The binder covered a surface made of a few strands of the target, a helix lying beside them, an aspartate-rich loop and a short helical stretch near the C-terminus. The target was a nucleotidyltransferase-like protein from Spirosoma, possibly just one domain of it, and the binder was a nanobody (VHH) of 121 residues. All structures and binding effects described here came from computation, and none was measured.

Target sequence: MTDEQFLSEVKRTVLAIDPQAEIWLFGSRARGDSRPDSDWDFLIFTQNDLSGGKRWLFSDEFAELGIETGQAISSIVYPKQSRSKYAVTELYQNVVAEGRQL

Starting nanobody: QVQLVESGGGLVQAGGSLRLSCAASGRSIRFYVMGWFRQAPGKEREFVAVVFRSSRNTDYAHSVKGRFTISRDNAKNTVYLQMNSLKPEDTAVYYCAVVLVMTETGEGNYWGQGTQVTVSS

Backbone model:
Amino acid sequence: MTDEQFLSEVKRTVLAIDPQAEIWLFGSRARGDSRPDSDWDFLIFTQNDLSGGKRWLFSDEFAELGIETGQAISSIVYPKQSRSKYAVTELYQNVVAEGRQL
Amino acid sequence: QVQLVESGGGLVQAGGSLRLSCAASGRSIRFYVMGWFRQAPGKEREFVAVVFRSSRNTDYAHSVKGRFTISRDNAKNTVYLQMNSLKPEDTAVYYCAVVLVMTETGEGNYWGQGTQVTVSS
């Protein structure tokens, strides 16, 4: 499985949950300085309800995809409606500076 | 579902050290971003540290950077927070979390019941 095939599977997985989600790859995989065993780090912005058990949907799907592909996948979900509230975090600033939108 | 149980809190003098542990059950933490938050009396819960699936990918609040170290042991399903050079302002209840949503207060995350850390001057 090529990197582009993998990213297409990630995109398809996320968009099946929320067709309007924004998906950002960041970290070494986005910078282009990754090693073969480097994590795939994603931030997901969604308008979907994240209350109760629904907040697990993206991470649970990524856990399954990671098992199927043998890839180390990490994700964090951001509510789109609260984007400015997250702008102060170092993580968010790194995604803006070096991330790639899928 | 996941259950998170924090331990290792206690009373310590300023300049001292503590190591917090977070034992997880019900889910393997190897698939998730894990973190620590804390809440002092009368204040909002605040971010302390996060460790991504790989232990090489971490981040910290400015107030604890250089003093605290987050780590994980996926085989033991456990997350740690090594706290050095403790100050009275570090006094809080410390919560382990599965980090699903990154906010300053951690709203939307899943966490345990907390462990009290008290730093005396």
């Amino acid at each position: 499985m090529t990197d582009e095939q993998f990213l297409s599977e990630v995109k398809r997985t996320v968009l099946a949950i929320d067709p309007q989600a924004e998906i950002w790859l960041f970290g070494s995989r986005a910078r282009g300085d990754s090693r073969p065993d480097s994590d795939w780090d994603f931030l997901i912005f969604t308008q979907n309800d994240l209350s109760g058990g629904k907040r697990w949907l993206f991470s649970d799907e990524f856990a399954e995809l990671g098992i199927e592909t043998g890839q180390a996948i990490s994700s964090i979900v951001y509510p789109k409606q609260s984007r400015s509230k997250y702008a102060v975090t170092e993580l968010y600033q790194n995604v803006v500076a070096e991330g790639r939108q899928l | 579902q996941v259950q998170l149980v924090e331990s290792g809190g206690g009373l310590v003098q300023a300049g001292g050290s503590l190591r917090l542990s977070c034992a997880a059950s019900g889910r393997s933490i190897r698939f998730y971003v894990m973190g620590w938050f804390r809440q002092a009396p009368g204040k909002e819960r605040e971010f302390v540290a996060v460790v991504f699936r790989s232990s090489r990918n971490t981040d910290y609040a400015h107030s604890v950077k250089g003093r605290f170290t987050i780590s994980r042991d996926n085989a033991k399903n456990t997350v740690y927070l090594q706290m050095n050079s403790l100050k009275p302002e570090d006094t809080a209840v410390y919560y382990c979390a599965v980090v699903l949503v990154m906010t300053e207060t951690g709203e939307g995350n899943y966490w345990g019941q907390g462990t009290q850390v008290t730093v005396s001057s």

Residues are numbered sequentially along each chain, without an antibody numbering scheme. In the starting model, W56 on the target's helix was surrounded by side chains from the nanobody's CDR1, CDR3 and N-terminus. CDR3 also ran along the target strand carrying I76, V77 and Y78, while CDR2 reached the target's D39, D41 and S74. Each mutant carried one replacement and was compared with the incumbent, the best design up to that point.

With G108Y introduced in CDR3, the predicted affinity for the target held about steady. The glycine had only grazed the target's R55, whereas the tyrosine rested against the target's L50 and made a backbone hydrogen bond to R55. Elsewhere, the binder's D59 lost its contact with the target's E90. There was evidently room for a large ring here, but the added contact brought no clear benefit, and the starting design remained the incumbent.

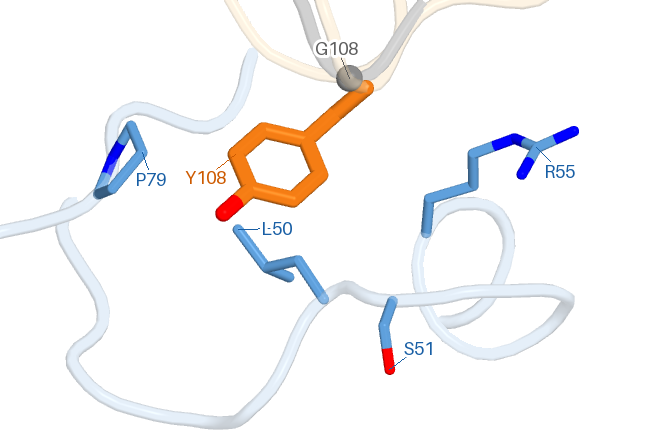
G108Y beside the target's L50, S51, R55 and P79, with the old side chain in gray, the new one in orange and target residues in blue. Each close-up shows one of several predicted models, with close polar atoms joined by dashes; the text follows the consensus of the predictions, so the two can differ.

M102L, also in CDR3, raised the computed affinity. Methionine had lain against the target's I76, Y78 and L91. Leucine kept those hydrophobic partners and added a backbone-to-backbone hydrogen bond with the target's V77. A branched, less flexible side chain may have filled the same patch while letting the loop settle closer to the strand. This mutant became the incumbent.

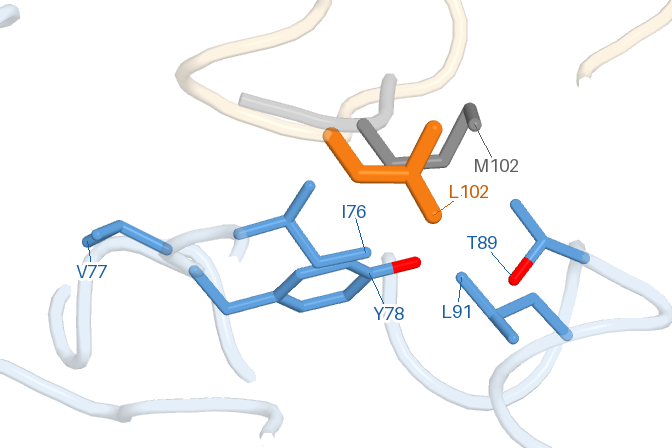
M102L with the target's I76, V77, Y78, T89 and L91.

Predicted binding after Y110V, at the end of CDR3, was far better than the incumbent's. Both tyrosine and valine leaned on the target's W56, so the local contacts did not explain the size of the gain. Farther away, the binder's N57 came against the target's D39, and the binder's D59 left the like charge of the target's E90, and its neighbor L91, for N94. The binder's F52 lost touch with the target's I76. Less bulk beside W56 may have let the whole nanobody sit more comfortably. Y110V was carried forward alongside M102L.

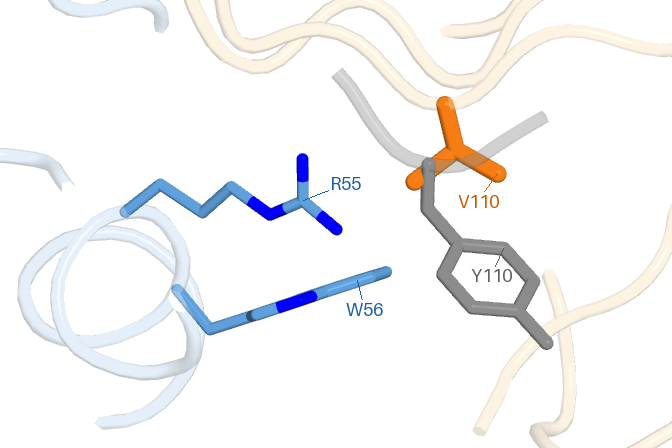
Y110V with the target's R55 and W56.

The modelled outcome of E104R for engagement of the target was an improvement. The CDR3 glutamate had merely brushed the target's Y86 and T89, while the arginine lay against A87. The binder's V50 also gained contact with the target's L91, although the binder's R53 lost a backbone hydrogen bond to the target's S74. No salt bridge appeared, so the benefit may have come from better packing or from removing a negative charge near the target's E90. The incumbent now carried M102L, Y110V and E104R.

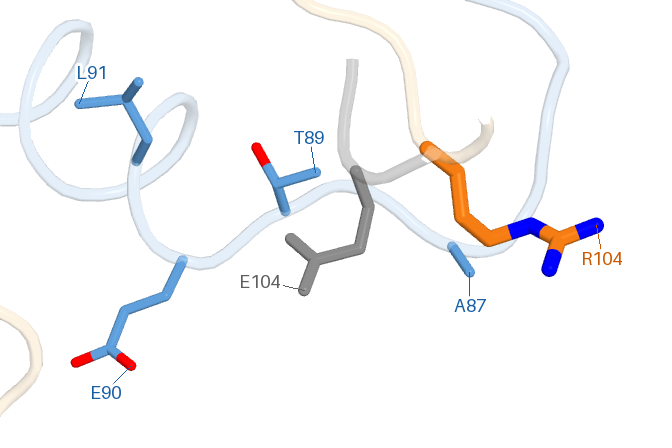
E104R with the target's A87, T89, E90 and L91.

For the N57Q mutant, in CDR2, the expected strength of binding shrank sharply. Asparagine had hydrogen-bonded to the target's D39 and D41. Glutamine, with the same amide on a longer arm, touched the target's F26 and D41 but made neither bond. The binder's F47 and V50 also came away from the target's E90–L91 patch, and the binder's D59 was again close to E90. The acidic pair seemed to need an amide at just the reach of asparagine, and the incumbent stayed.

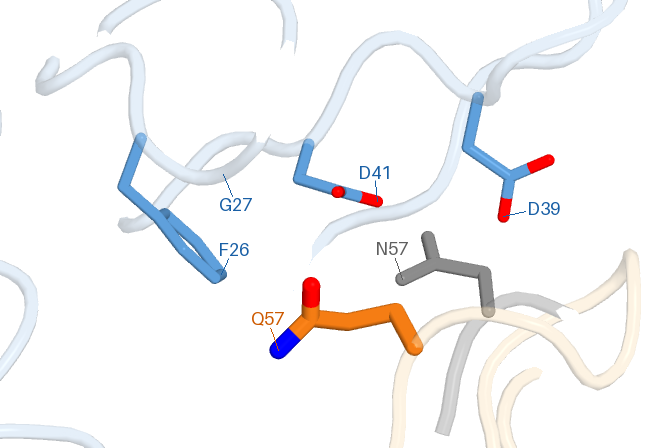
N57Q with the target's F26, G27, D39 and D41.

With L100H introduced in CDR3, predicted affinity fell steeply. Leucine had nestled against the target's R55 and W56 while its backbone paired with V77. Histidine kept all of this and even added a hydrogen bond to the backbone of R55, but the binder's F47 and V50 lost the E90–L91 patch. A flat, polar ring was probably a poor substitute for leucine's shape in this spot, and the extra bond did not compensate. The replacement was dropped.

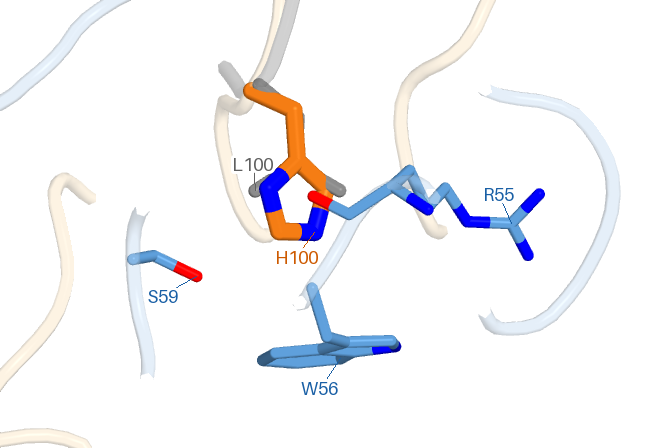
L100H with the target's R55, W56 and S59.

R53Y, in CDR2, left the computed affinity essentially unchanged. Arginine had lain along the target's A72 and S74, with a backbone hydrogen bond to D39. Tyrosine kept that bond, added a backbone bond to S74 and lay along A72 and I73. Since the hydrogen bonds here used the binder's main chain, the position plausibly accepted either large side chain and had little need of a charge. The incumbent kept its arginine.

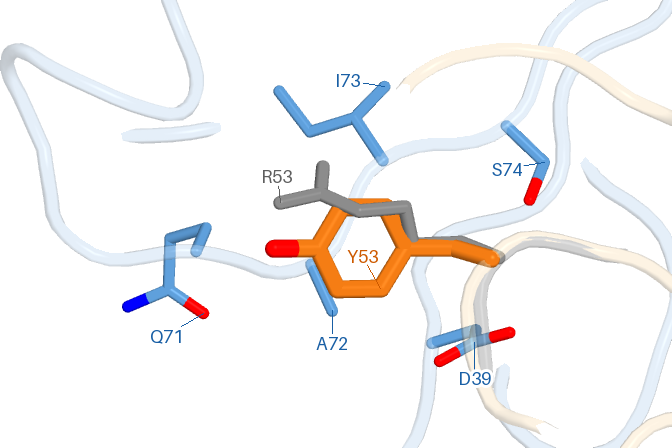
R53Y with the target's D39, Q71, A72, I73 and S74.

Binding after S54D, at the next CDR2 position, was predicted to be worse than the incumbent's. Serine had made a backbone hydrogen bond to the target's D39. Aspartate preserved it and pressed closer, but in doing so set its own negative charge beside that of D39. Repulsion from this acidic loop was the likely cost, and the contacts gained elsewhere did not offset it. Serine was retained.

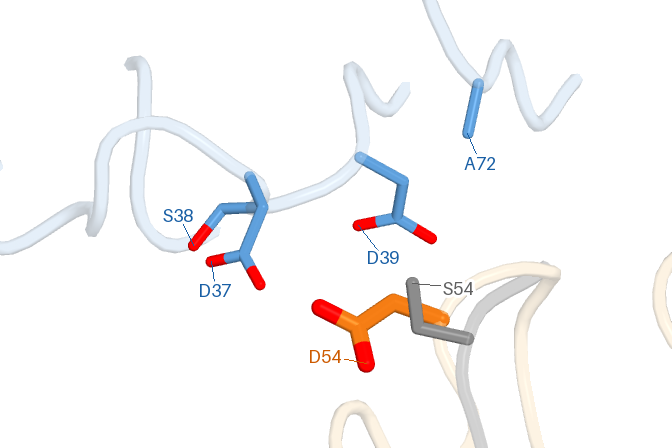
S54D with the target's D37, S38, D39 and A72.

The predicted outcome of V98E, at the start of CDR3, was a large loss. Valine had been part of the hydrophobic group around the target's W56. The mutant could not be placed on the target with any confidence, so its contacts were unknown. Burying a carboxylate against a tryptophan would be costly, but that explanation remained a guess, and the incumbent stood.

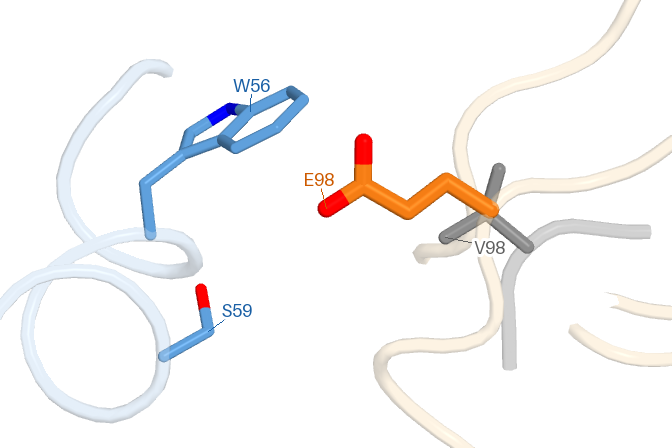
V98E with the target's W56 and S59.

For the L100I mutant, the modelled strength of binding dropped a long way. Like leucine, isoleucine touched the target's R55 and W56 and paired its backbone with V77, so the local contacts offered no explanation. The binder's F47 and V50 again lost the E90–L91 patch. Isoleucine branches nearer the backbone than leucine, which may have shifted the loop and the nanobody with it. Taken with the histidine result, this suggested that shape mattered here as well as hydrophobicity, and leucine stayed.

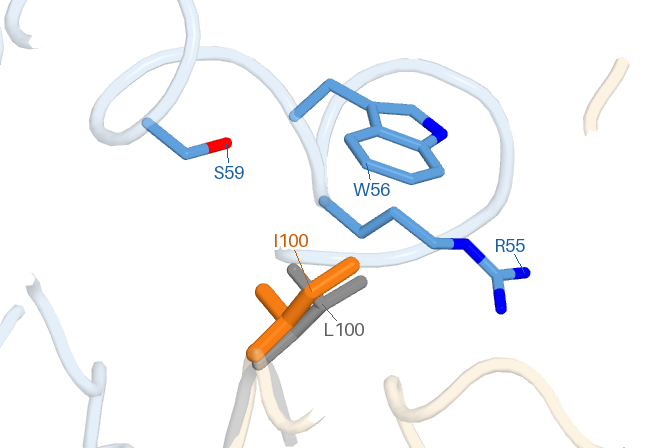
L100I with the target's R55, W56 and S59.

With L102R introduced, the expected affinity fell far below the incumbent's. By now the leucine sat among the target's I76, Y78, L91 and Y92. Arginine kept the backbone pairing with V77 and gained a backbone hydrogen bond to the target's Y86, but of that hydrophobic cluster it held only Y78. The binder's F47 and V50 lost their grip as well. A site that had accepted methionine and preferred leucine apparently could not house a long, charged side chain, and the mutant was set aside.

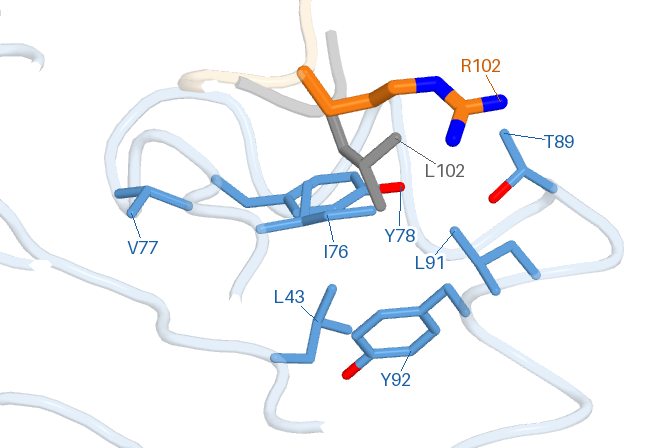
L102R with the target's L43, I76, V77, Y78, T89, L91 and Y92.

V99H, in CDR3, lowered the computed affinity. Both valine and histidine rested on the target's I76. Nearby, the binder's L102 and T103 picked up the target's L43 and Y86 respectively, while the binder's F47 and V50 slipped off the E90–L91 patch. The larger, more polar ring probably suited the isoleucine surface less well and displaced its neighbors. The incumbent was unchanged.

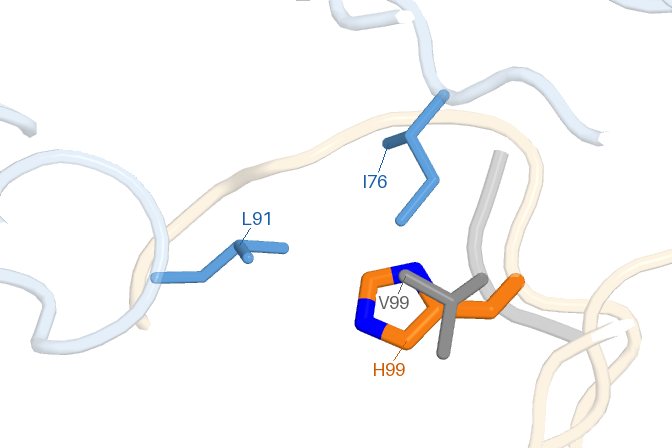
V99H with the target's I76 and L91.

Predicted binding after Y32V, in CDR1, was on par with the incumbent's. Tyrosine had touched the target's W56 and S59 and hydrogen-bonded to D60. Valine kept only the W56 contact, and the binder's L102 lost contact with the target's Y78. The tyrosine's hydrogen bond therefore seemed to add little, perhaps because water could serve the aspartate equally well. With no gain, the replacement was not adopted.

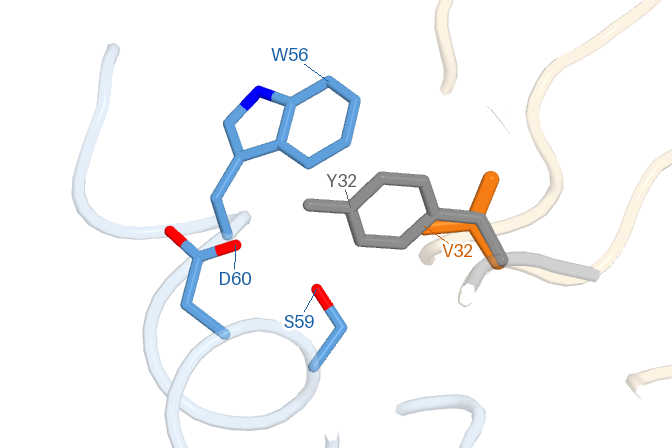
Y32V with the target's W56, S59 and D60.

R104Y made no real difference to modelled engagement of the target. Tyrosine lay against the target's A87 as arginine had, and the binder's L102 exchanged the target's Y78 for L43. Because a neutral ring did about as well, the earlier gain at position 104 probably came from reaching A87 or shedding the glutamate, with little owed to the positive charge. Arginine stayed in place.

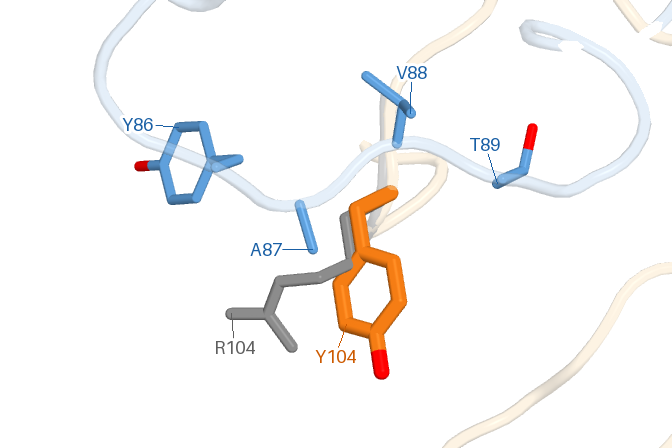
R104Y with the target's Y86, A87, V88 and T89.

For the N57T mutant, the predicted strength of binding declined greatly. Threonine only skimmed the target's D39 and D41 and made neither of asparagine's hydrogen bonds. The binder's F52 gained contacts with the target's D41, I76 and L91, but F47 and V50 lost theirs. Threonine appeared too short for the job and glutamine too long, so the incumbent kept asparagine.

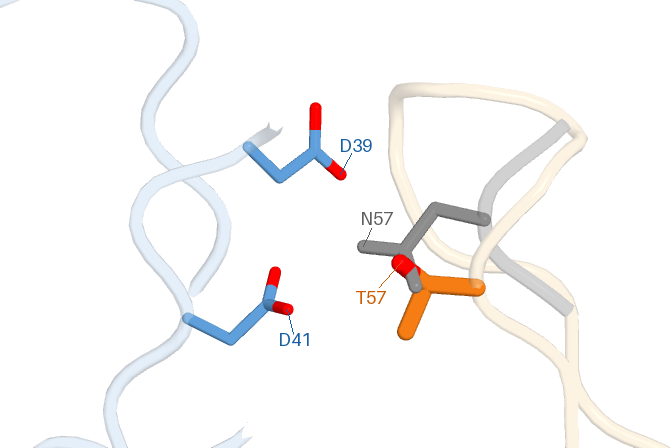
N57T with the target's D39 and D41.

With L100T introduced, computed affinity fell heavily. Threonine preserved the backbone pairing with the target's V77 but no longer packed against R55 or W56. The binder's F47 and V50 lost the target's L91, and the binder's N57 eased away from the target's D39. Histidine, isoleucine and threonine had all kept the backbone bond and all fared much worse, which pointed to the particular fit of the leucine side chain. The replacement was rejected.

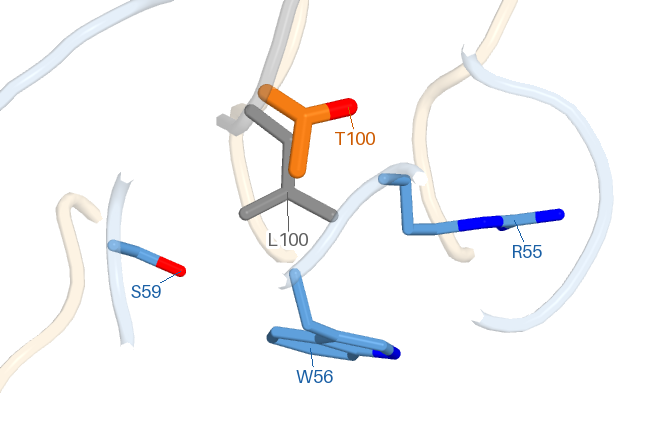
L100T with the target's R55, W56 and S59.

The best design overall carried M102L, E104R and Y110V, all in CDR3. It was predicted to bind far better than the starting nanobody, and its interface was modelled with confidence.

Final nanobody: QVQLVESGGGLVQAGGSLRLSCAASGRSIRFYVMGWFRQAPGKEREFVAVVFRSSRNTDYAHSVKGRFTISRDNAKNTVYLQMNSLKPEDTAVYYCAVVLVLTRTGEGNVWGQGTQVTVSS

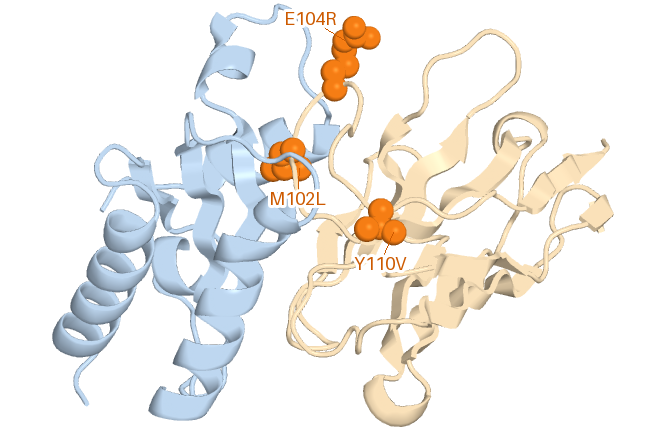
The whole final complex, with the target in pale blue, the binder in pale orange and the side chains that differ from the start as orange spheres.

The predictions favored a binder with closely fitted hydrophobic side chains on the target's W56 and its I76–Y78 strand. On the binder, that meant leucine specifically at 100, leucine at 102 for the cluster of I76, Y78, L91 and Y92, and compact valines at 98, 99 and 110. At the target's D39 and D41, they favored asparagine at binder position 57 and neutral serine at 54. Contact of the binder's F47 and V50 with the target's E90–L91 patch was lost in most of the weaker mutants, so it looked like a sign of good seating, although neither position was tested directly. Binder positions 32, 53 and 108 tolerated the replacements tried, and 104 did equally well with arginine or tyrosine.

The predictions argued against charged or polar side chains at binder positions 98, 99, 100 and 102, acidic ones at 54 and 104, tyrosine's bulk at 110, and even conservative changes of length or branching at 57 and 100.